Client: The target is a STAS domain-containing protein from a Planctomycetaceae bacterium: MIPESRRLQVYEAGKVTVVGFGGEEILDNINIAECRDDLLALVKDHGAEVIAFDLSGVRLIPSGLLGLMASFRKMNLKIQVYNPSPEIREVFSMTKFDQLIEIRELDDTTS

The starting nanobody is: EVQLVESGGGVVQPGGSLRLSCVASRITLSGSPVAWYRQTPGNQRDWLATILSSGSTPYADSVKGRFTVSRDNAKNTVYLQMNSLRPEDTALYYCRDHNDDYWGQGTLVTVSS

Here is the predicted structure of the unmutated complex.
């Protein structure tokens, strides 16, 4: 069996499009070109203005995914990141990536 | 030349089912996001569903639970299974290949008693 790349999952599609990886870790096995093609299709089909990445279950973020998020920011899409791990938050701080994106938590116990 | 050809349209009663096909020539649909749209006269094309390269399949709220998009790479074909059809589903149905930015010519679905 050929090992399967960790694949993008769409949680919501629309002007705010929410994607993730099913709550599982992503290592070096993510296909960035596939993610880019899929996200561009979602933008074209839905007129997406915001792409939100739910990183629940993801401990480390590949540099390719950071590059992809940055490329969408250059296209004037808003990028949100939900539930980043402490390790990912440290990467965002060190790279100043937290100045390009909005960091959110979805674990709301008070609403 | 590159062509996308939709087929499987026809006349069906409310509550009925149809399966549409989108077959490509001279391009490979595998690995490409493919979307289904529909259009009524005088209106813009409405997005319905997409099968992404990743295999994820988002749906418009109006068809969620009733329509299913799938892909058969061996036949270079994408399908739209339409169940529980309603008169408001009457439209011309198109497929769209995103990687090469092509549209088909459309297949007509009429839902009428």
């Amino acid at each position: 069996m050929i090992p399967e790349s960790r694949r993008l999952q769409v949680y919501e599609a629309g002007k705010v499009t929410v994607v993730g990886f099913g709550g599982e870790e992503i290592l070096d096995n993510i296909n960035i070109a596939e993610c880019r093609d899929d996200l561009l299709a979602l933008v074209k089909d839905h007129g997406a203005e915001v792409i939100a990445f739910d990183l629940s279950g993801v401990r480390l973020i590949p540099s390719g995914l950071l590059g992809l998020m940055a490329s969408f920011r250059k296209m004037n899409l808003k990028i949100q990141v939900y539930n980043p791990s402490p390790e990912i938050r440290e990467v965002f701080s060190m790279t100043k990536f937290d100045q390009l994106i909005e960091i959110r938590e979805l674990d709301d116990t008070t609403s | 030349e590159v062509q996308l050809v939709e087929s499987g349209g026809g006349v069906v009663q409310p509550g009925g089912s149809l399966r549409l096909s989108c077959v490509a020539s001279r391009i490979t649909l595998s690995g490409s996001p493919v979307a289904w749209y529909r259009q009524t006269p005088g209106n813009q094309r409405d997005w319905l569903a997409t099968i992404l390269s990743s295999g994820s399949t988002p749906y418009a709220d109006s068809v969620k639970g009733r329509f299913t998009v799938s892909r058969d790479n061996a036949k270079n074909t994408v399908y739209l299974q339409m169940n529980s059809l309603r008169p408001e589903d009457t439209a011309l149905y198109y497929c769209r290949d995103h990687n090469d930015d092509y549209w088909g010519q459309g297949t007509l679905v009429t839902v009428s008693s």

Consultant: Every structure and binding effect discussed here is computed, not measured.

Client: The first round is S54P, numbering sequentially along each chain. What does the binder's Ser54 touch?

Consultant: This CDR2 serine hydrogen-bonds to the backbone of target Leu8, and to Asp38 through both side chain and backbone. The variant scores far below the starting design. The binder shifts, Pro54 lands against target Asn83, and binder Pro33, Trp47 and Thr50 lose contacts. Proline has neither a hydroxyl nor a backbone NH, which probably removes an anchor.

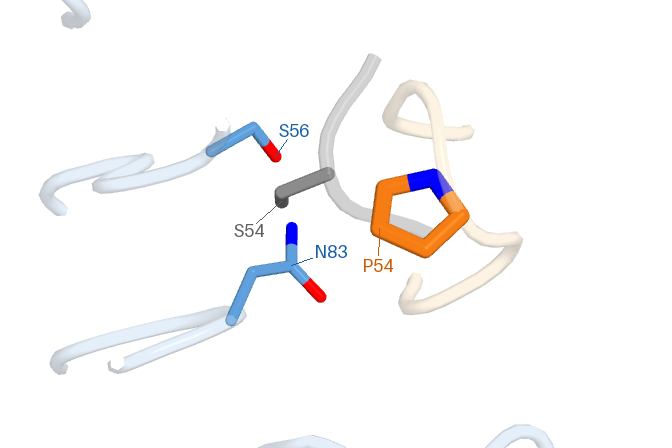
S54P near target Ser56 and Asn83, with the old binder overlaid on the new pose; old side chains are gray, new ones orange and target residues blue. Only one of the repeated predictions is pictured each time, with dashes for its possible hydrogen bonds; the description keeps to bonds found in a majority of the models.

Client: What about T28S, S53L and P58T together?

Consultant: Thr28 in CDR1 has no steady contact. In CDR2, Ser53 lies against target Glu34 and hydrogen-bonds to Asp38, while Pro58 only grazes Ala13 and Leu42. The combination ranks better and becomes the template, the design that further substitutions build on. Leu53 packs against target Glu34, Asp37 and Asp38, with backbone hydrogen bonds to Arg7 and Asp38. Thr58 touches and hydrogen-bonds to His46, while Ser28 stays free. Either CDR2 change could contribute, but neither is isolated.

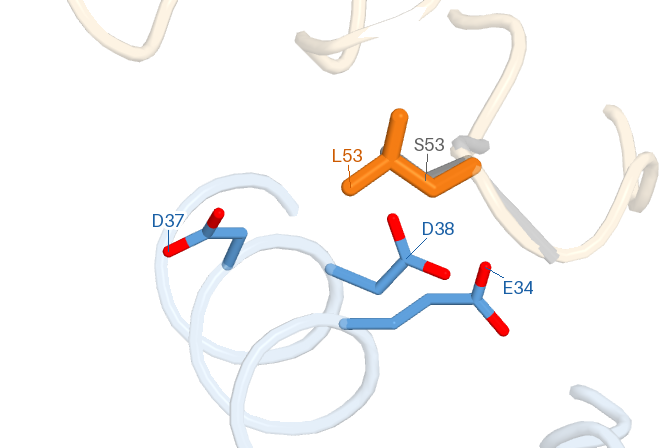
S53L beside target Glu34, Asp37 and Asp38.

Client: And T50M?

Consultant: Thr50 in CDR2 hydrogen-bonds to target Asp45. The substitution is computed to be unfavorable. Met50 rests against Ala41, Leu42 and Asp45 but loses the bond, suggesting that extra packing does not compensate for taking a partner from the carboxylate.

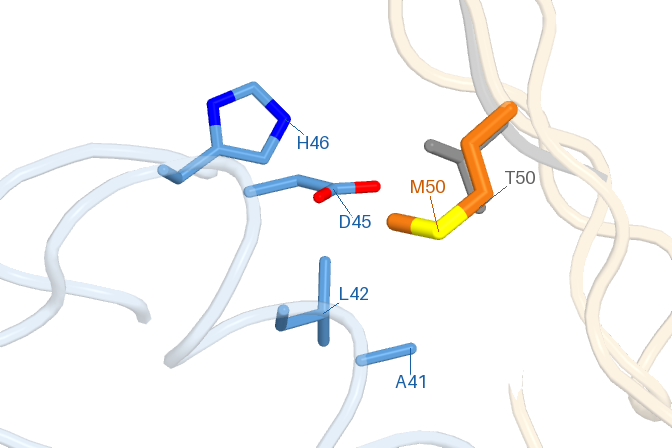
T50M among target Ala41, Leu42, Asp45 and His46.

Client: How do G31N, A35K and H98Y fare together?

Consultant: In CDR1, Gly31 brushes target Asp37 and Ala35 brushes Asp45. His98 in CDR3 packs against Ala41, Lys44 and Asp45, hydrogen-bonding to the last. This variant ranks far worse, and no reliable binding arrangement emerges. All three side chains grow, so crowding is possible, but the round cannot identify a cause.

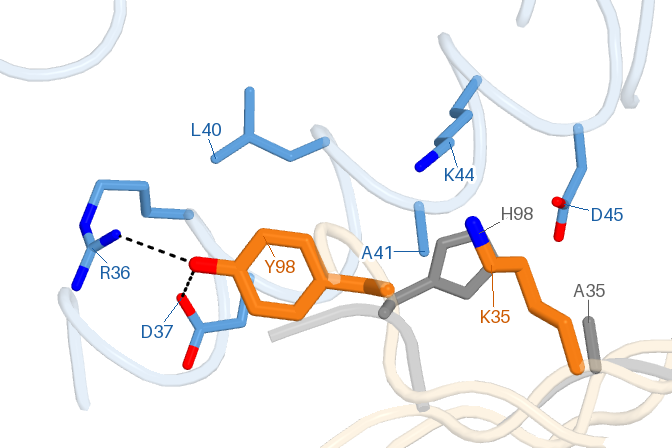
H98Y and A35K near target Asp37, Ala41, Lys44 and Asp45.

Client: What does L53G do?

Consultant: It removes the side chain lying against target Glu34, Asp37 and Asp38, at a position whose backbone bonds to Arg7 and Asp38. It scores about level with the template, so Leu53 stays. Gly53 keeps only the backbone bond to Asp38, and binder Tyr37 loses its hydrogen bond to target Asp45. The leucine's packing appears dispensable here.

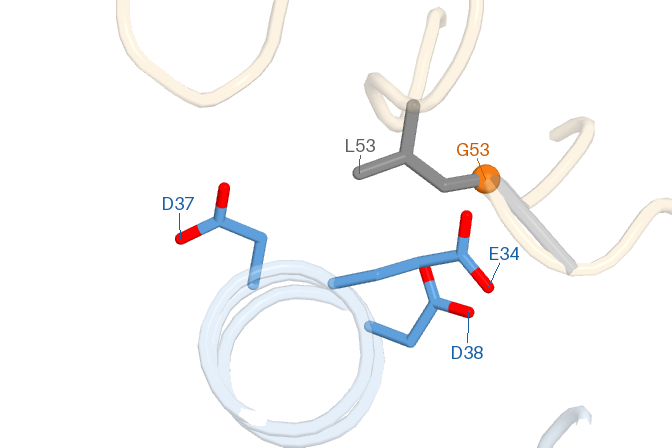
L53G beside target Glu34, Asp37 and Asp38.

Client: And next door, L52S?

Consultant: Leu52 in CDR2 sits against target Asp38 and Leu42. Serine scores far below the template, leaving the binder's placement uncertain. A small polar side chain probably cannot replace leucine's hydrophobic fit against Leu42.

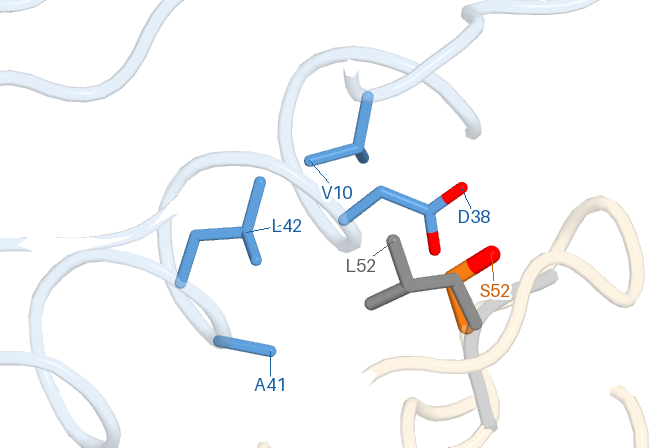
L52S overlaid on the earlier pose, near target Val10, Asp38, Ala41 and Leu42.

Client: Suppose P33S, L53R and S54R come together?

Consultant: Pro33 in CDR1 rests on target Asp37 and Ala41. Leu53 covers Glu34, Asp37 and Asp38, and Ser54 touches Arg7 and Leu8 while bonding to Leu8 and Asp38. The set is computed to be strongly unfavorable, with no dependable pose. Arginines might seem suited to this acidic surface, but losing the serine's hydroxyl or the proline's ring may outweigh any attraction.

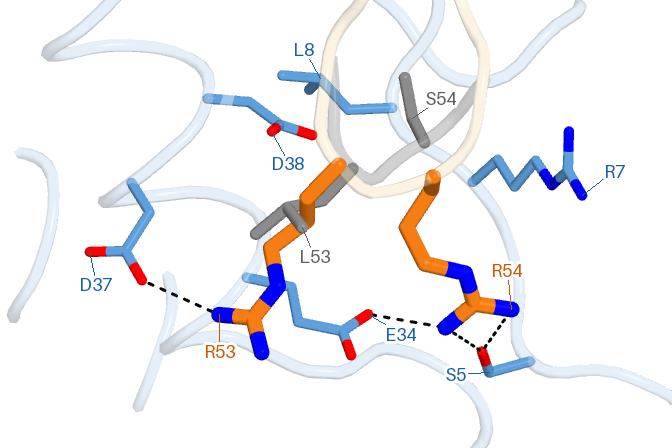
S54R and L53R near target Arg7, Leu8, Glu34, Asp37 and Asp38.

Client: What about P33M, L52R and L53Q?

Consultant: Together the old residues cover a stretch of target helix: Pro33 on Asp37 and Ala41, Leu52 on Asp38 and Leu42, and Leu53 around Glu34 and Asp38. The variant ranks far worse and cannot be placed with confidence. Putting a charge against Leu42 is a plausible cost, though it is not tested separately.

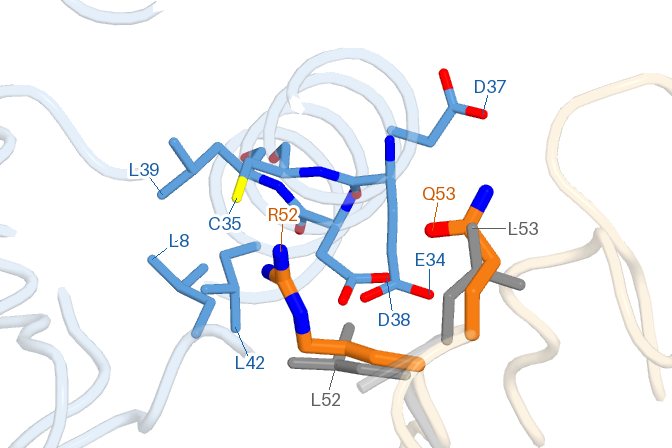
L52R and L53Q overlaid on the earlier pose, near target Glu34, Asp38 and Leu42.

Client: And P33L, L53K and S56L?

Consultant: Besides Pro33 on target Asp37 and Ala41, and Leu53 by Glu34 and Asp38, this changes CDR2's Ser56, which skims Leu8, Gln9 and Val10. It scores far below the template, without a trustworthy pose. Leucine keeps position 33 nonpolar, but lacks proline's compact shape and backbone restraint. That may matter, as may either accompanying substitution.

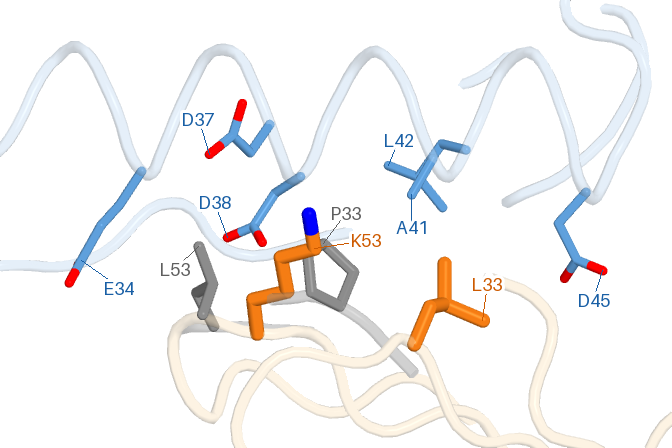
L53K and P33L near target Glu34, Asp37, Asp38 and Ala41.

Client: How does G31Y with P33R and L52R turn out?

Consultant: Gly31 hardly reaches target Asp37, whereas Pro33 packs on Asp37 and Ala41, and Leu52 on Asp38 and Leu42. The combination ranks far worse, and its docking is unresolved. These long or bulky side chains may not fit where the binder lies close against the helix.

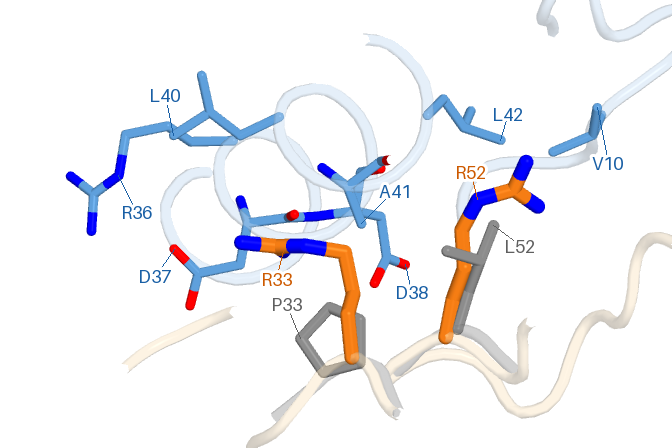
P33R and L52R overlaid on the earlier pose, near target Asp37, Asp38, Ala41 and Leu42.

Client: What happens with P33R, T50V and L53I?

Consultant: Pro33 meets target Asp37 and Ala41, Thr50 bonds to Asp45, and Leu53 lies along Glu34, Asp37 and Asp38. The result is computed to be strongly unfavorable, with no credible placement. Valine resembles threonine in shape but, like methionine, lacks the hydroxyl. Its effect cannot be separated from the others.

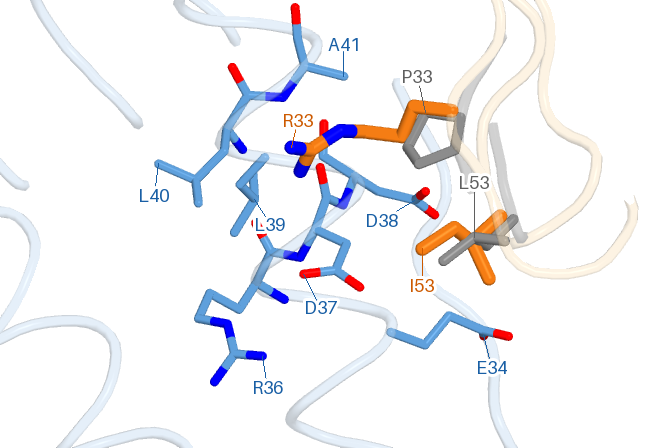
L53I and P33R overlaid on the earlier pose, near target Glu34, Asp37, Asp38 and Ala41.

Client: And P33K alone?

Consultant: It replaces the ring resting on target Asp37 and Ala41 with a flexible, positive side chain. Lysine scores far below the template, and the pose becomes uncertain despite the nearby aspartate. So a change here is sufficient by itself. Proline probably provides a close fit or holds CDR1 in shape, consistent with the poor results whenever serine, methionine, leucine or arginine replaces it.

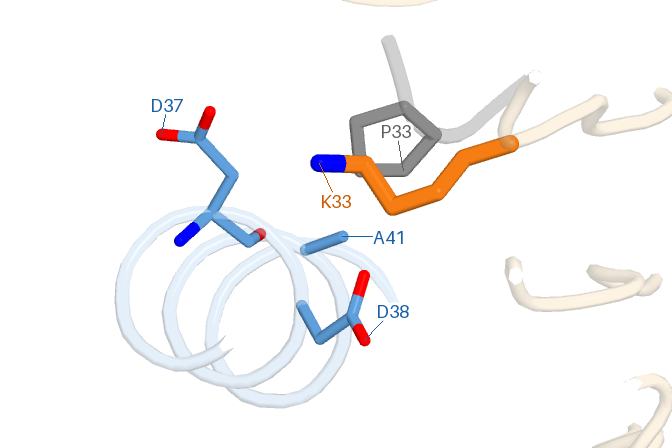
P33K near target Asp37, Asp38 and Ala41.

Client: What about L52M?

Consultant: The leucine against target Asp38 and Leu42 becomes another hydrophobic residue of similar size. The variant ranks far worse. Met52 keeps those neighbors and reaches Val10, but binder Ser54 stops packing against target Leu8. The contacts hardly explain so large a drop; leucine's branched shape may matter as well as its hydrophobicity.

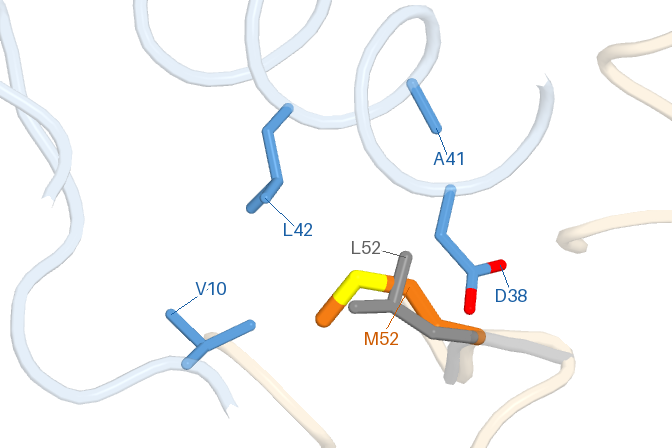
L52M among target Val10, Asp38, Ala41 and Leu42.

Client: How about A35D, L53F and S56N?

Consultant: Ala35 lightly touches target Asp45, Leu53 lies against Glu34, Asp37 and Asp38, and Ser56 skims Leu8 through Val10. These substitutions score far below the template and yield no convincing complex. The new aspartate could repel target Asp45, although the added bulk at 53 or 56 could also contribute.

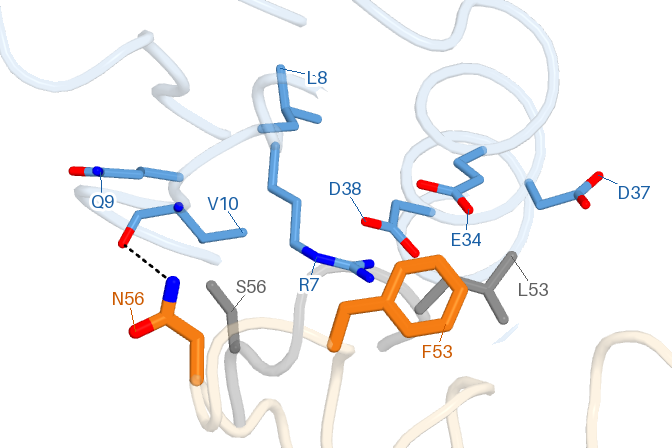
L53F and S56N near target Leu8, Gln9, Val10, Glu34 and Asp38.

Client: And P33S, S54R and T58P?

Consultant: Pro33 rests on target Asp37 and Ala41, Ser54 bonds to Leu8 and Asp38, and Thr58 bonds to His46. The trio is computed to be strongly unfavorable, with the binding mode undetermined. The starting design docks with Pro58, so the changes at 33 and 54 are the likelier causes.

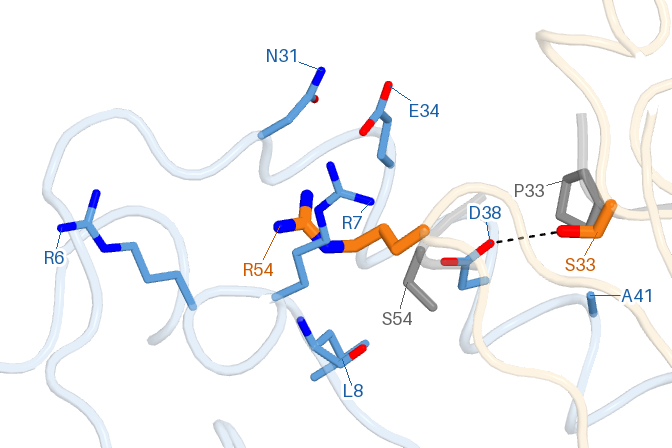
S54R and P33S near target Arg7, Leu8, Asp38 and Ala41.

Client: What do S56G, T57K and N99G do?

Consultant: Ser56 grazes target Leu8 through Val10, its neighbor Thr57 has no lasting contact, and Asn99 in CDR3 touches and hydrogen-bonds to Asp37. The variant scores above the template and replaces it. None of the new residues holds a steady contact. Elsewhere, binder Arg96 gains a salt bridge to target Asp45 and binder Tyr37 packs against that aspartate, while Leu53 loses its Arg7 bond and its packing on Asp37 and Asp38. The glycines may let the loops settle differently, or the added positive charge may suit the acidic site, but no substitution can be credited individually.

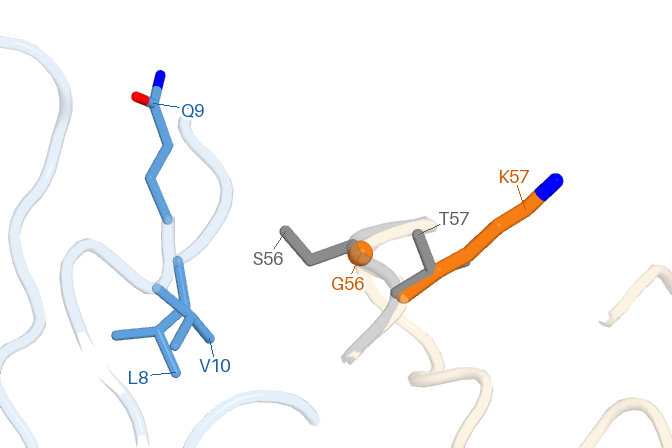
S56G and T57K near target Leu8, Gln9 and Val10.

Client: What about H98Y by itself?

Consultant: His98 still lies against target Ala41, Lys44 and Asp45, hydrogen-bonding to Asp45. The substitution is computed to be favorable and joins the template. Tyr98 keeps the same partners, and its larger ring may cover them better. Binder Trp47 gains a hydrogen bond to Asp45 and Thr58 packs on His46, while binder Tyr37 and Arg96 let go of Asp45. The earlier drop with H98Y therefore probably involves G31N or A35K, though the template differs.

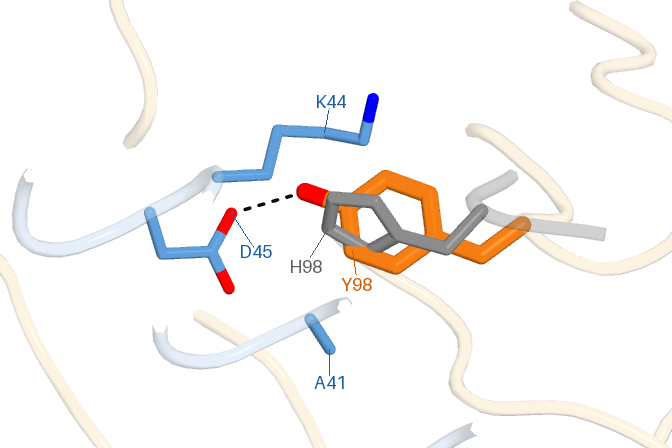
H98Y against target Ala41, Lys44 and Asp45.

Client: And Y59A?

Consultant: Tyr59, at the end of CDR2, only brushes target His46. The variant ranks about the same, and the template keeps tyrosine. Ala59 brushes His46 too, so the ring seems to add little to the interface.

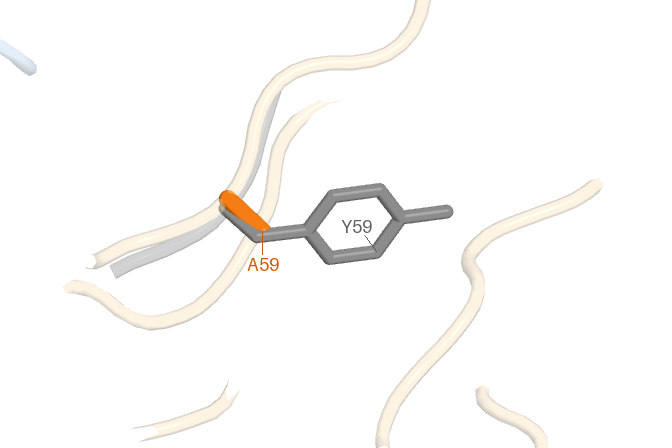
Y59A, with no target residue close enough to be drawn.

Client: What does L52W give?

Consultant: It puts a large aromatic ring where leucine meets target Asp38 and Leu42. Tryptophan scores far below the template, and no well-defined pose remains. With smaller serine and unbranched methionine also faring badly, this spot appears to need leucine's particular size and shape.

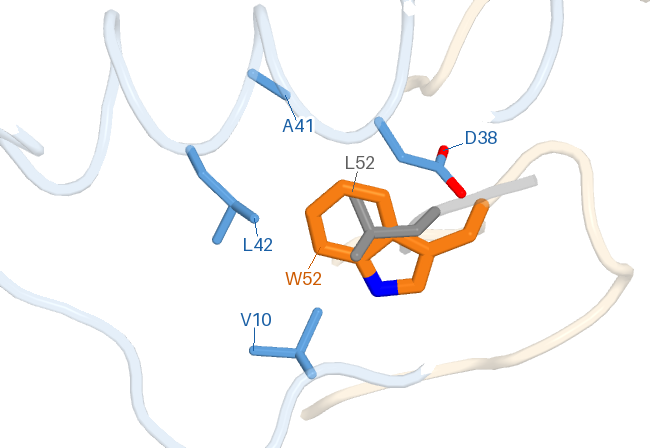
L52W near target Val10, Asp38, Ala41 and Leu42.

Client: Which design is best overall?

Consultant: The one carrying T28S, S53L, S56G, T57K, P58T, H98Y and N99G. It ranks far better than the start, with a confidently predicted interface. Its sequence is: EVQLVESGGGVVQPGGSLRLSCVASRISLSGSPVAWYRQTPGNQRDWLATILLSGGKTYADSVKGRFTVSRDNAKNTVYLQMNSLRPEDTALYYCRDYGDDYWGQGTLVTVSS

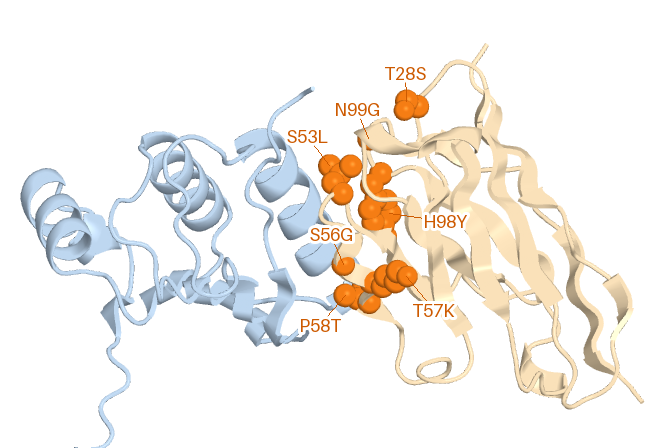
The final complex, with the target pale blue, the binder pale orange and side chains that differ from the start as orange spheres.

Client: So what does this target want from a binder?

Consultant: The predictions favor a close fit along the acidic helical face from target Glu34 to His46. On the binder, they favor proline at 33 against Asp37 and Ala41, leucine at 52 against Asp38 and Leu42, and serine at 54 linking Asp38 to the Leu8 backbone. Target Asp45 is best served by hydrogen-bond donors: binder Thr50, framework Trp47 and Tyr98, whose ring also covers Ala41 and Lys44. Thr58 supplies a partner for His46, though its separate value is untested.

Position 53 accepts leucine or glycine, both keeping a backbone bond to Asp38, and 59 tolerates alanine. Binder Arg96 ends up near the like charge of target Lys44, a possible liability. The predictions argue against replacing Pro33, Leu52 or Ser54, trading away the hydroxyl at 50, or putting long positive side chains in those close-fitting positions simply because the target surface is acidic.